Antibody design against a HicA family toxin

The target is a type II toxin-antitoxin system HicA family toxin from a Dehalococcoidia bacterium.

Target sequence (residues written without a prefix): MPHSRAFTVLSAALEELGYHEHGESNGVYLLTTYRNVHWVLLEDNENLTIEEQIAALLRQGIEMSALYGAIVRLSEDPGGS

Starting antibody Fv (heavy chain H: and light chain L:, each numbered sequentially): VH: DVQLQESGPSLVKPSQTLSLTCSVTGDSVSKNFWSWIRKFPGNRLEYMGFVTSKGSTEYNPSLKSRISITRDTSKNQYYLDLNSVTTEDTATYYCANFLGDYWGQGTLVTVSA VL: DIVLTQSPATLSVTPGNSVSLSCRASQSIASQLHWYQQKSHESPRLLIKYASTLESGIPSRFSGSGSGTDFTLSINSVETEDFGMYFCQQRYNLNMTFGGGTKLEIK

Computed backbone of the complex, before any changes:
């Protein structure tokens, strides 16, 4: 099954920020940093807007400027998509 | 409805391994993340660790040398093994899903000579 | 480790009055603070997730607030069924520590 577009964008941004997949349950992905200092859940759900998913990541402790910076950097990569 | 039930011995001798089973109904052990938590006398809760849907584990650092959480997906069960127990491991042990929506009833394990 | 300090340790209240329970984290945990109730002879029951989101089936007299390091569980008009232990838990890192608990008891 293809991932939603919001999930694809946000998972790539989180990967740039050092998060990697640690597990998945029913379309919800556990992403952790090296040494498991921090973790977040990211839901692959086409009914959630990217704004809703960003809000969820921020309340889980992702820093806003870091997240948006990663999104912008990835959109500037001509080989990425 | 998801239901969890702990089972295992209520009495374990010091230096032995404490082994508990969590039987899960209404959900698949292979598709979710599952935790063990314990409550000591005096009402202190301690998160012990969890196992992922891929079988990876994460453990409380204070227990990391002694703890093992494993699964048997064909029986829809997951397990706690805690090695080299002492009387300080006397507690009520709970199984729960990762996010804590569903808990077992808890089982008291006493560690005594 | 992220240490959660709950206060007061014991809170005596007459039914019908309102109370607030405090949980303070040793570092910022954003909104990754979750509240449980545990009554005598029962398993813990999740009340509040993400500091302020009421879990399904929990009465609306329960509410949560806070972000960062300072969190509050409020019970508006305490009922006799509310007496028991209340624990906060952080889920900021994978060592998901609990606070020491607040015992809510009848005055």
């Amino acid at each position: 099954m293809p991932h939603s577009r919001a999930f694809t964008v946000l998972s790539a941004a989180l990967e740039e920020l050092g998060y990697h997949e640690h597990g998945e349950s029913n379309g919800v992905y556990l992403l952790t940093t090296y040494r498991n200092v921090h973790w977040v859940l990211l839901e692959d759900n086409e009914n959630l807007t990217i704004e809703e998913q960003i809000a969820a990541l921020l309340r889980q402790g992702i820093e806003m400027s870091a997240l948006y910076g990663a999104i912008v950097r990835l959109s500037e990569d001509p080989g990425g998509s | 409805d998801v239901q969890l039930q702990e089972s295992g011995p209520s009495l374990v001798k010091p230096s032995q391994t404490l082994s508990l089973t969590c039987s899960v109904t209404g959900d698949s052990v292979s598709k979710n993340f599952w935790s063990w938590i314990r409550k000591f006398p005096g009402n202190r809760l301690e998160y012990m660790g969890f196992v992922t849907s891929k079988g990876s584990t994460e453990y409380n650092p204070s227990l990391k040398s002694r703890i093992s959480i494993t699964r048997d997906t064909s029986k829809n069960q997951y397990y706690l093994d805690l090695n080299s127990v002492t009387t300080e491991d006397t507690a009520t042990y709970y199984c729960a899903n990762f996010l804590g929506d569903y808990w077992g009833q808890g089982t008291l394990v006493t560690v005594s000579a | 480790d992220i240490v959660l300090t709950q206060s007061p340790a014991t809170l005596s209240v007459t039914p019908g009055n309102s109370v607030s329970l405090s949980c303070r984290a040793s570092q910022s945990i954003a909104s990754q603070l979750h509240w449980y109730q545990q009554k005598s002879h029962e398993s813990p029951r999740l009340l509040i997730k993400y500091a302020s989101t009421l879990e399904s089936g929990i009465p609306s007299r329960f509410s949560g607030s806070g972000s960062g390091t300072d969190f509050t569980l409020s019970i508006n008009s305490v009922e006799t069924e509310d007496f028991g232990m209340y624990f906060c838990q952080q889920r900021y890192n994978l060592n998901m520590t609990f606070g020491g608990g607040t015992k809510l008891e009848i005055k």

All structures and outcomes here are computed predictions, and none has been tested by experiment.

1. The replacements are H:lysine 31 to glutamate and H:glutamate 58 to aspartate. In the starting design, the backbone of H:Lys31 (CDR-H1) hydrogen-bonds to Ser25, and H:Glu58 (CDR-H2) bonds to His22 and Asn36. The mutant is predicted to bind more tightly and becomes the reference, the design on which further replacements are made and judged. H:Glu31 rests against Asn26, while the shorter H:Asp58 only grazes its former partners. H:Thr52 now meets Gly23 and H:Ser56 bonds to the His22 backbone, although L:Ser31 loses its hold on Arg59. A closer fit along this target strand may explain the gain.

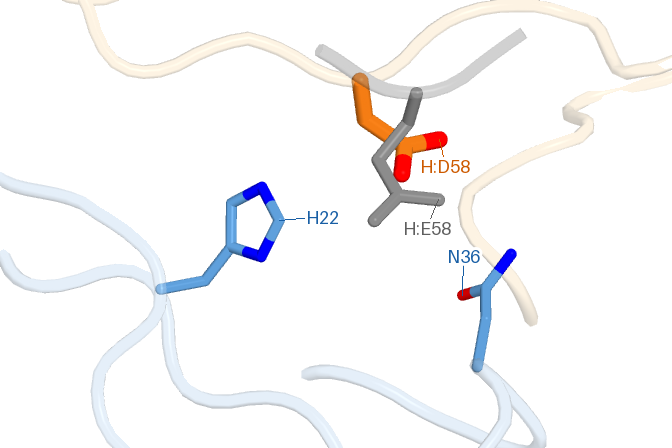
H:glutamate 58 to aspartate near His22 and Asn36, with the old side chain in gray, the new one in orange and target residues in blue. Throughout, dashed lines are the polar contacts of just the one model drawn; a bond that most other predictions lack is treated as absent in the text.

2. Next come L:arginine 91 to alanine and L:leucine 94 to tyrosine, both in CDR-L3. The L:Arg91 backbone bonds to Trp39; L:Leu94 lies against Leu30, Asn36 and Trp39, with a backbone bond to Asn36. This mutant comes out far behind in the prediction, with no reliable placement on the target. Removing one large side chain and enlarging another may distort the loop that grips Trp39.

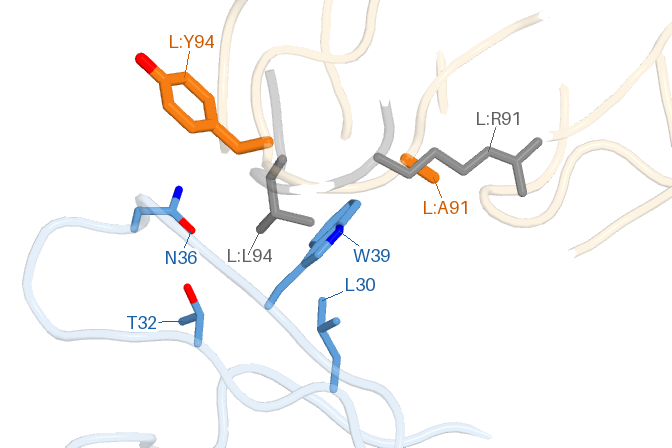
L:leucine 94 to tyrosine and L:arginine 91 to alanine, with Leu30, Thr32, Asn36 and Trp39.

3. This mutant combines H:threonine 52 to glutamine with L:glutamine 32 to arginine. H:Thr52 sits against Gly23, and L:Gln32 (CDR-L1) touches Gln60 and bonds to its backbone. Predicted binding is much weaker, and the arrangement of the complex is uncertain. Both new side chains are longer, and arginine also brings positive charge near Arg59, so either could be responsible.

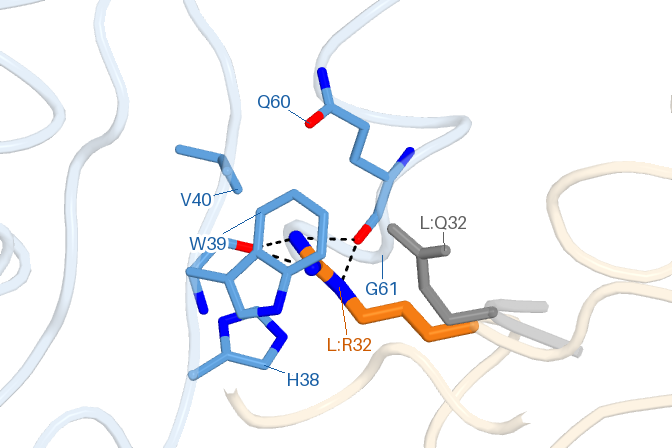
L:glutamine 32 to arginine, with His38, Trp39, Val40, Gln60 and Gly61.

4. Two CDR-H2 positions change: H:threonine 52 to phenylalanine and H:aspartate 58 to tyrosine. The threonine contacts Gly23, while the aspartate just brushes His22 and Asn36. The prediction puts the mutant far behind and settles on no clear binding mode. A ring at H:52 may be too bulky so close to the target backbone, though this pair cannot separate the two effects.

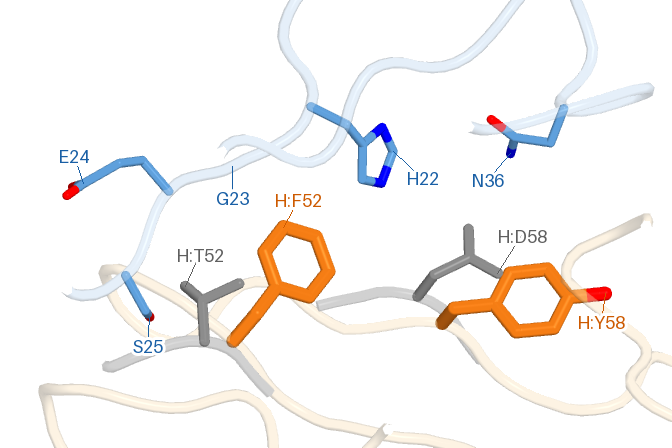
H:threonine 52 to phenylalanine and H:aspartate 58 to tyrosine, with His22, Gly23, Glu24, Ser25 and Asn36.

5. The replacements H:serine 30 to tyrosine and L:alanine 30 to leucine lie at the rim, where the serine skims Ser25 and Asn26 and the alanine skims Gly61. The mutant is predicted to bind more weakly. H:Tyr30 does settle against Asn26 and L:Leu30 against Gly61, but L:Tyr92 loses its backbone bond to Trp39 and L:Leu94 its bond to Asn36. Added contact at the rim seems a poor trade for the CDR-L3 hydrogen bonds.

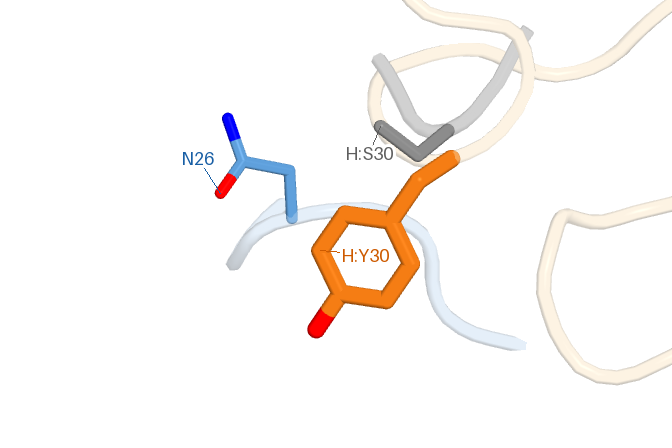
H:serine 30 to tyrosine beside Asn26.

6. Here the pair is H:phenylalanine 50 to valine and L:glutamine 32 to leucine. H:Phe50 (CDR-H2) covers Leu30, and L:Gln32 bonds to the Gln60 backbone. Much weaker binding is predicted, with no dependable model of the complex. Valine may fall short of Leu30, and a leucine side chain cannot make glutamine's hydrogen bond.

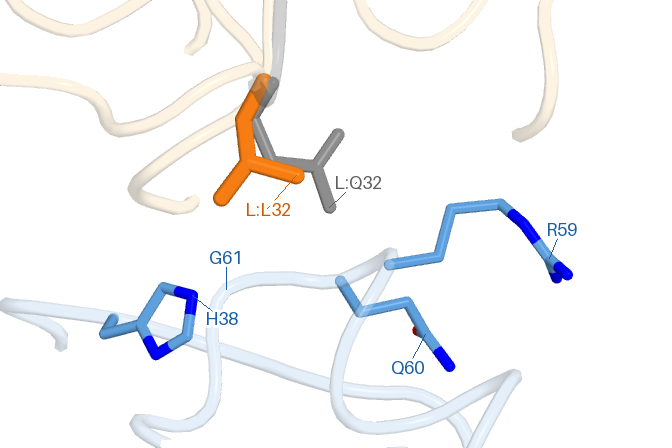
L:glutamine 32 to leucine, with His38, Arg59, Gln60 and Gly61.

7. This mutant carries H:aspartate 58 to glycine and H:leucine 99 to proline. The aspartate lightly touches His22 and Asn36, and H:Leu99 (CDR-H3) makes a hydrophobic contact with Leu41. It falls far behind in the prediction, and its position on the target is unresolved. Glycine loosens a backbone and proline constrains one, so either loop may change shape; proline may also give up the Leu41 contact.

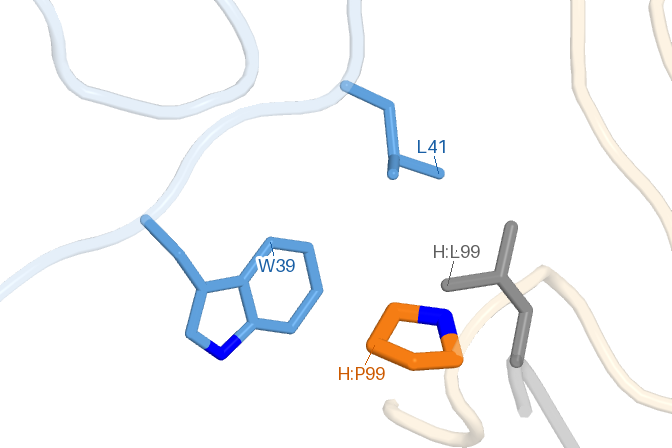
H:leucine 99 to proline, with Trp39 and Leu41.

8. Now H:glutamate 31 to lysine accompanies L:glutamine 32 to arginine. H:Glu31 lies against Asn26, and L:Gln32 holds Gln60. The mutant is predicted to bind much more weakly and cannot be placed with confidence. The starting design docks with lysine at H:31, so suspicion falls on L:32. Together with mutants 3 and 6, this suggests that a neutral, hydrogen-bonding amide suits the site beside Gln60.

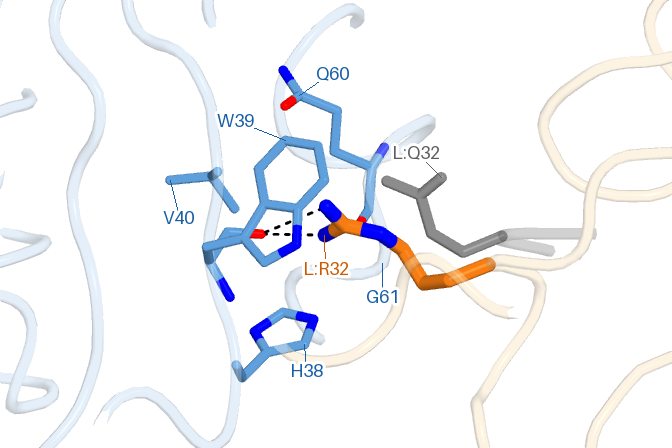
L:glutamine 32 to arginine, shown among His38, Trp39, Val40, Gln60 and Gly61.

9. The replacements are H:aspartate 58 to lysine and L:asparagine 93 to methionine. H:Asp58 is only just in reach of His22 and Asn36; L:Asn93 (CDR-L3) contacts Asn36 and bonds through its backbone to Trp39. The mutant comes out far behind in the prediction. H:Lys58 finds no lasting partner, and L:Met93 merely grazes Val37 and Trp39, without the bond. H:Thr52 and H:Ser56 also let go of the target. A regained contact between L:Ser31 and Arg59 apparently cannot offset these losses.

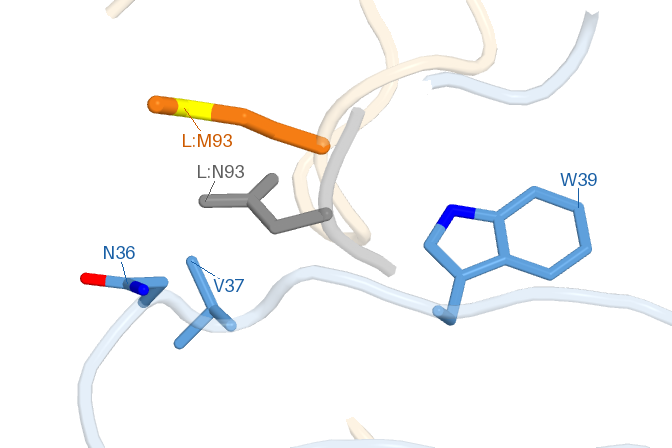
L:asparagine 93 to methionine, with Asn36, Val37 and Trp39.

10. Two aromatic residues change: H:phenylalanine 50 to tyrosine and L:tyrosine 50 to isoleucine. The first rests on Leu30, and the second (CDR-L2) lies along Arg59. Predicted binding is far weaker, and no trustworthy complex emerges. A hydroxyl may be unwelcome beside nonpolar Leu30, while isoleucine lacks the flat ring that suits an arginine neighbour.

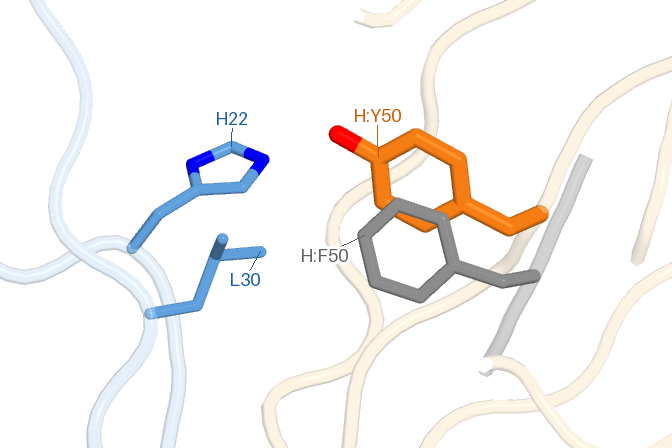
H:phenylalanine 50 to tyrosine, with His22 and Leu30.

11. This mutant pairs H:phenylalanine 33 to tryptophan with L:serine 31 to lysine. H:Phe33 (CDR-H1) spans Glu24, Ser25, Leu30 and Leu41, whereas L:Ser31 hardly reaches Arg59. It comes out behind in the prediction. H:Trp33 keeps those contacts and adds Gly23, and L:Lys31 meets Arg59, backbone bonding to backbone. However, H:Asn32 loses its bond to Ser25, and H:Ser56 and H:Thr57 lose theirs to His22. The larger ring may be prying the heavy chain from the strand.

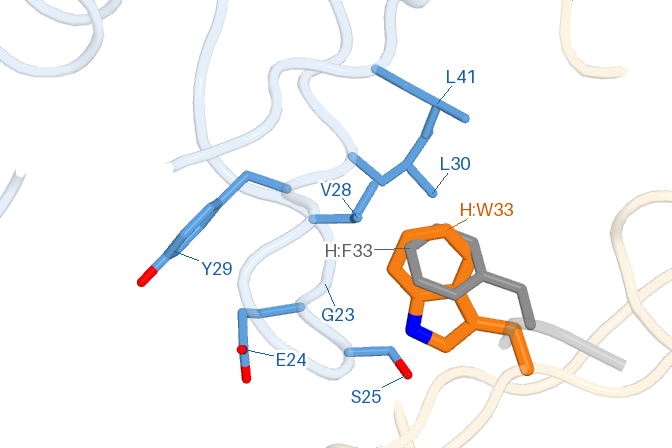
H:phenylalanine 33 to tryptophan, with Gly23, Glu24, Ser25, Val28, Tyr29, Leu30 and Leu41.

12. Next are H:glutamate 31 to lysine and H:aspartate 58 to tyrosine. The glutamate rests against Asn26, and the aspartate brushes His22 and Asn36. The mutant is predicted to bind more tightly and becomes the reference. Each new residue touches just what the old one did, so the contacts do not explain the gain. This design differs from the start only by H:Tyr58, which implies that tyrosine serves better than the original glutamate and points to H:Phe52 as the likelier problem in mutant 4.

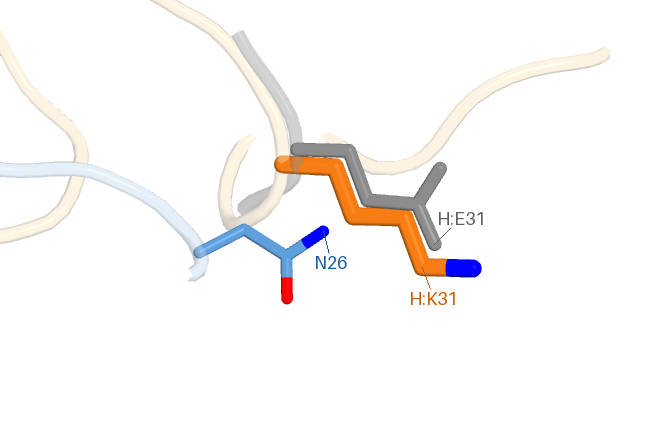
H:glutamate 31 to lysine beside Asn26.

13. The replacements are H:threonine 52 to aspartate and H:phenylalanine 98 to leucine. H:Thr52 meets Gly23, and H:Phe98 (CDR-H3) lies against Leu30, Trp39 and Leu41. This mutant comes out ahead in the prediction and is carried forward as the reference. H:Asp52 touches Glu24 and bonds to its backbone, as does neighbouring H:Ser53, while H:Leu98 keeps only Trp39. A short carboxylate is well suited to accepting a bond from a strand's backbone, which may outweigh the lost hydrophobic contact. Neither replacement is tested alone.

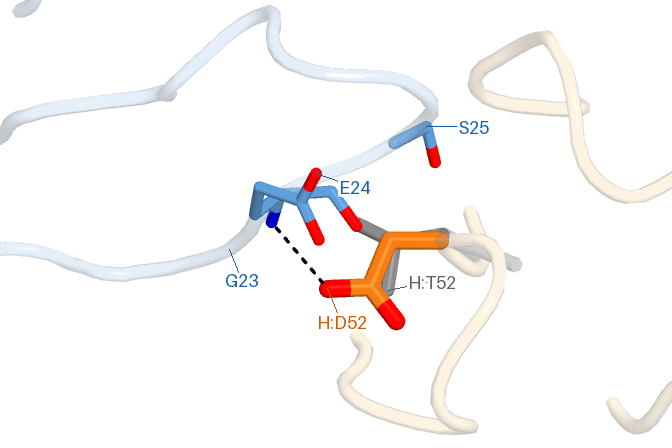
H:threonine 52 to aspartate, with Gly23, Glu24 and Ser25.

14. This mutant has H:aspartate 52 to phenylalanine and L:tyrosine 92 to phenylalanine. H:Asp52 bonds to the Glu24 backbone; L:Tyr92 (CDR-L3) leans on His38 and shares a backbone bond with Trp39. Binding is predicted to be much weaker. H:Phe52 contacts His22, Gly23 and Leu30, while H:Phe33 loses Gly23 and Glu24. L:Phe92 keeps His38, but the bonds to Glu24 and Trp39 are both gone. As in mutant 4, a ring at H:52 may crowd the strand.

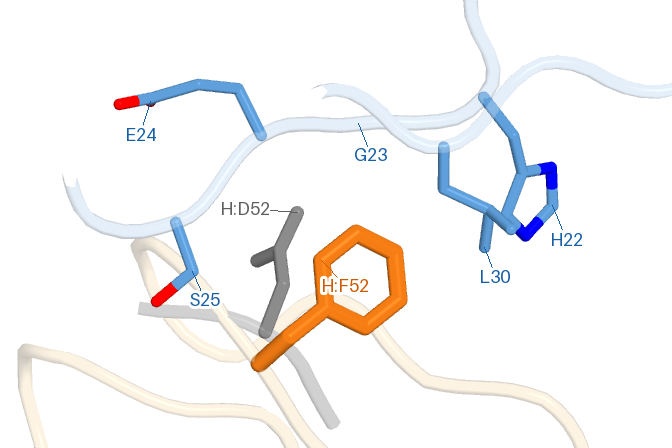
H:aspartate 52 to phenylalanine, with His22, Gly23, Glu24, Ser25 and Leu30.

15. Isoleucine enters twice: H:serine 30 to isoleucine and L:tyrosine 92 to isoleucine. The serine skims Ser25 and Asn26, and the tyrosine engages His38 and Trp39. The prediction places the mutant behind the reference. H:Ile30 gains a backbone bond to Asn26, and L:Arg91 comes to rest on Trp39. L:Ile92 still touches His38 but, like phenylalanine, loses the bond to Trp39. Tyrosine may help position the backbone for that bond.

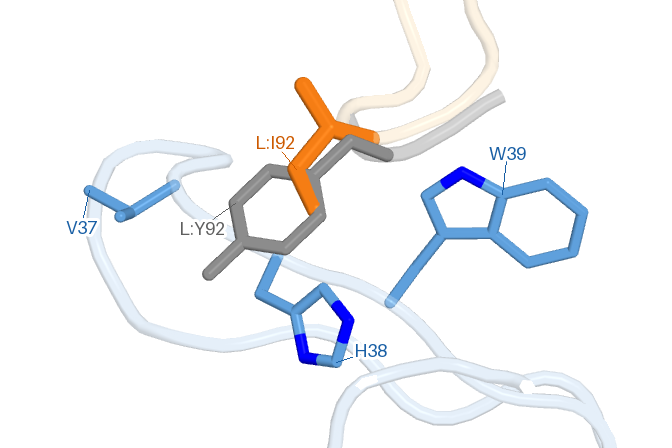
L:tyrosine 92 to isoleucine, with Val37, His38 and Trp39.

16. The pair here is L:tyrosine 50 to phenylalanine and L:leucine 94 to phenylalanine. L:Tyr50 lies along Arg59, and L:Leu94 sits among Leu30, Asn36 and Trp39. The mutant is predicted to bind far more weakly. L:Phe50 retains Arg59, and L:Phe94 reaches on to His22 and Thr32, but its backbone bond to Asn36 disappears and L:Asn93 loses Asn36 too. With mutant 2, this suggests that a ring at L:94 displaces the loop, although the missing hydroxyl at L:50 may also matter.

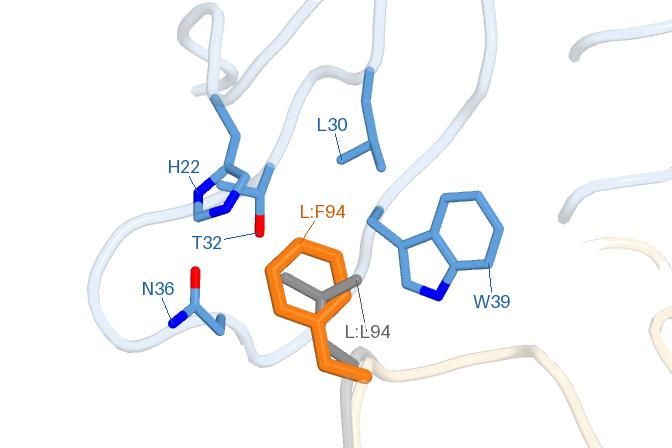
L:leucine 94 to phenylalanine, with His22, Leu30, Thr32, Asn36 and Trp39.

17. The replacements are H:phenylalanine 33 to tyrosine and H:leucine 98 to tyrosine. H:Phe33 covers Gly23, Glu24, Ser25 and Leu30, and H:Leu98 touches Trp39. The mutant comes out far behind in the prediction, with no convincing docked structure. Phenylalanine has been accommodated at both positions, so the likely difficulty is burying a hydroxyl near the nonpolar Leu30 and Trp39.

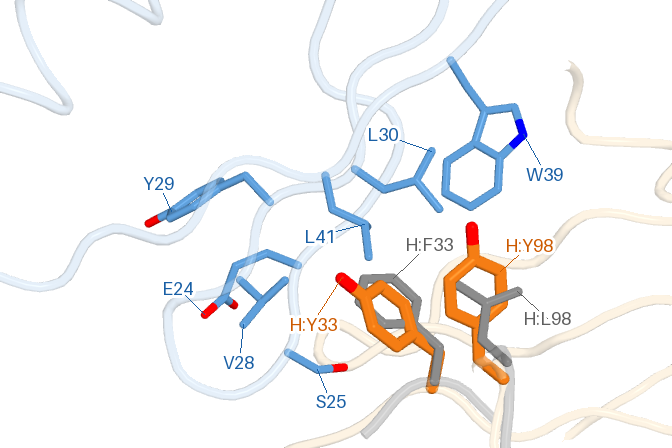
H:phenylalanine 33 to tyrosine and H:leucine 98 to tyrosine, laid onto the reference's pose, with Glu24, Ser25, Val28, Tyr29, Leu30, Trp39 and Leu41.

The best design is mutant 13, which differs from the start by H:Asp52, H:Tyr58 and H:Leu98. It is predicted to bind much more tightly than the starting antibody, and its interface is modelled with confidence.

Final sequence: VH: DVQLQESGPSLVKPSQTLSLTCSVTGDSVSKNFWSWIRKFPGNRLEYMGFVDSKGSTYYNPSLKSRISITRDTSKNQYYLDLNSVTTEDTATYYCANLLGDYWGQGTLVTVSA VL: DIVLTQSPATLSVTPGNSVSLSCRASQSIASQLHWYQQKSHESPRLLIKYASTLESGIPSRFSGSGSGTDFTLSINSVETEDFGMYFCQQRYNLNMTFGGGTKLEIK

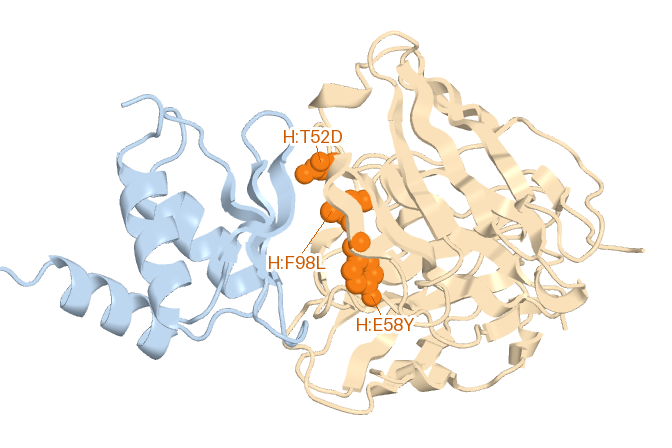
The whole final complex, with the target in pale blue, the antibody in pale orange and the side chains that differ from the start as orange spheres.

The predictions favor a binder that hydrogen-bonds along the His22 to Ser25 strand and covers the hydrophobic patch of Leu30, Trp39 and Leu41. For the strand, they favor short polar side chains, H:Asp52 and H:Ser53, with H:Lys54 forming a salt bridge to Glu24. For the patch, they favor phenylalanine at H:33 and H:50 and leucine at H:98, H:99 and L:94. CDR-L3, with L:Tyr92 and L:Asn93 in place, supplies backbone bonds to Trp39 and Asn36, while L:Gln32 and L:Tyr50 meet Gln60 and Arg59 on the helix. Tyrosine is favored at H:58, though it makes little direct contact.

The predictions disfavor rings at H:52 and L:94, added hydroxyls or bulk over the hydrophobic patch, arginine or leucine at L:32, and larger rim residues that come at the expense of backbone bonds. Because replacements are made in pairs, these preferences are inferences, firmest where the same pattern recurs in different mutants.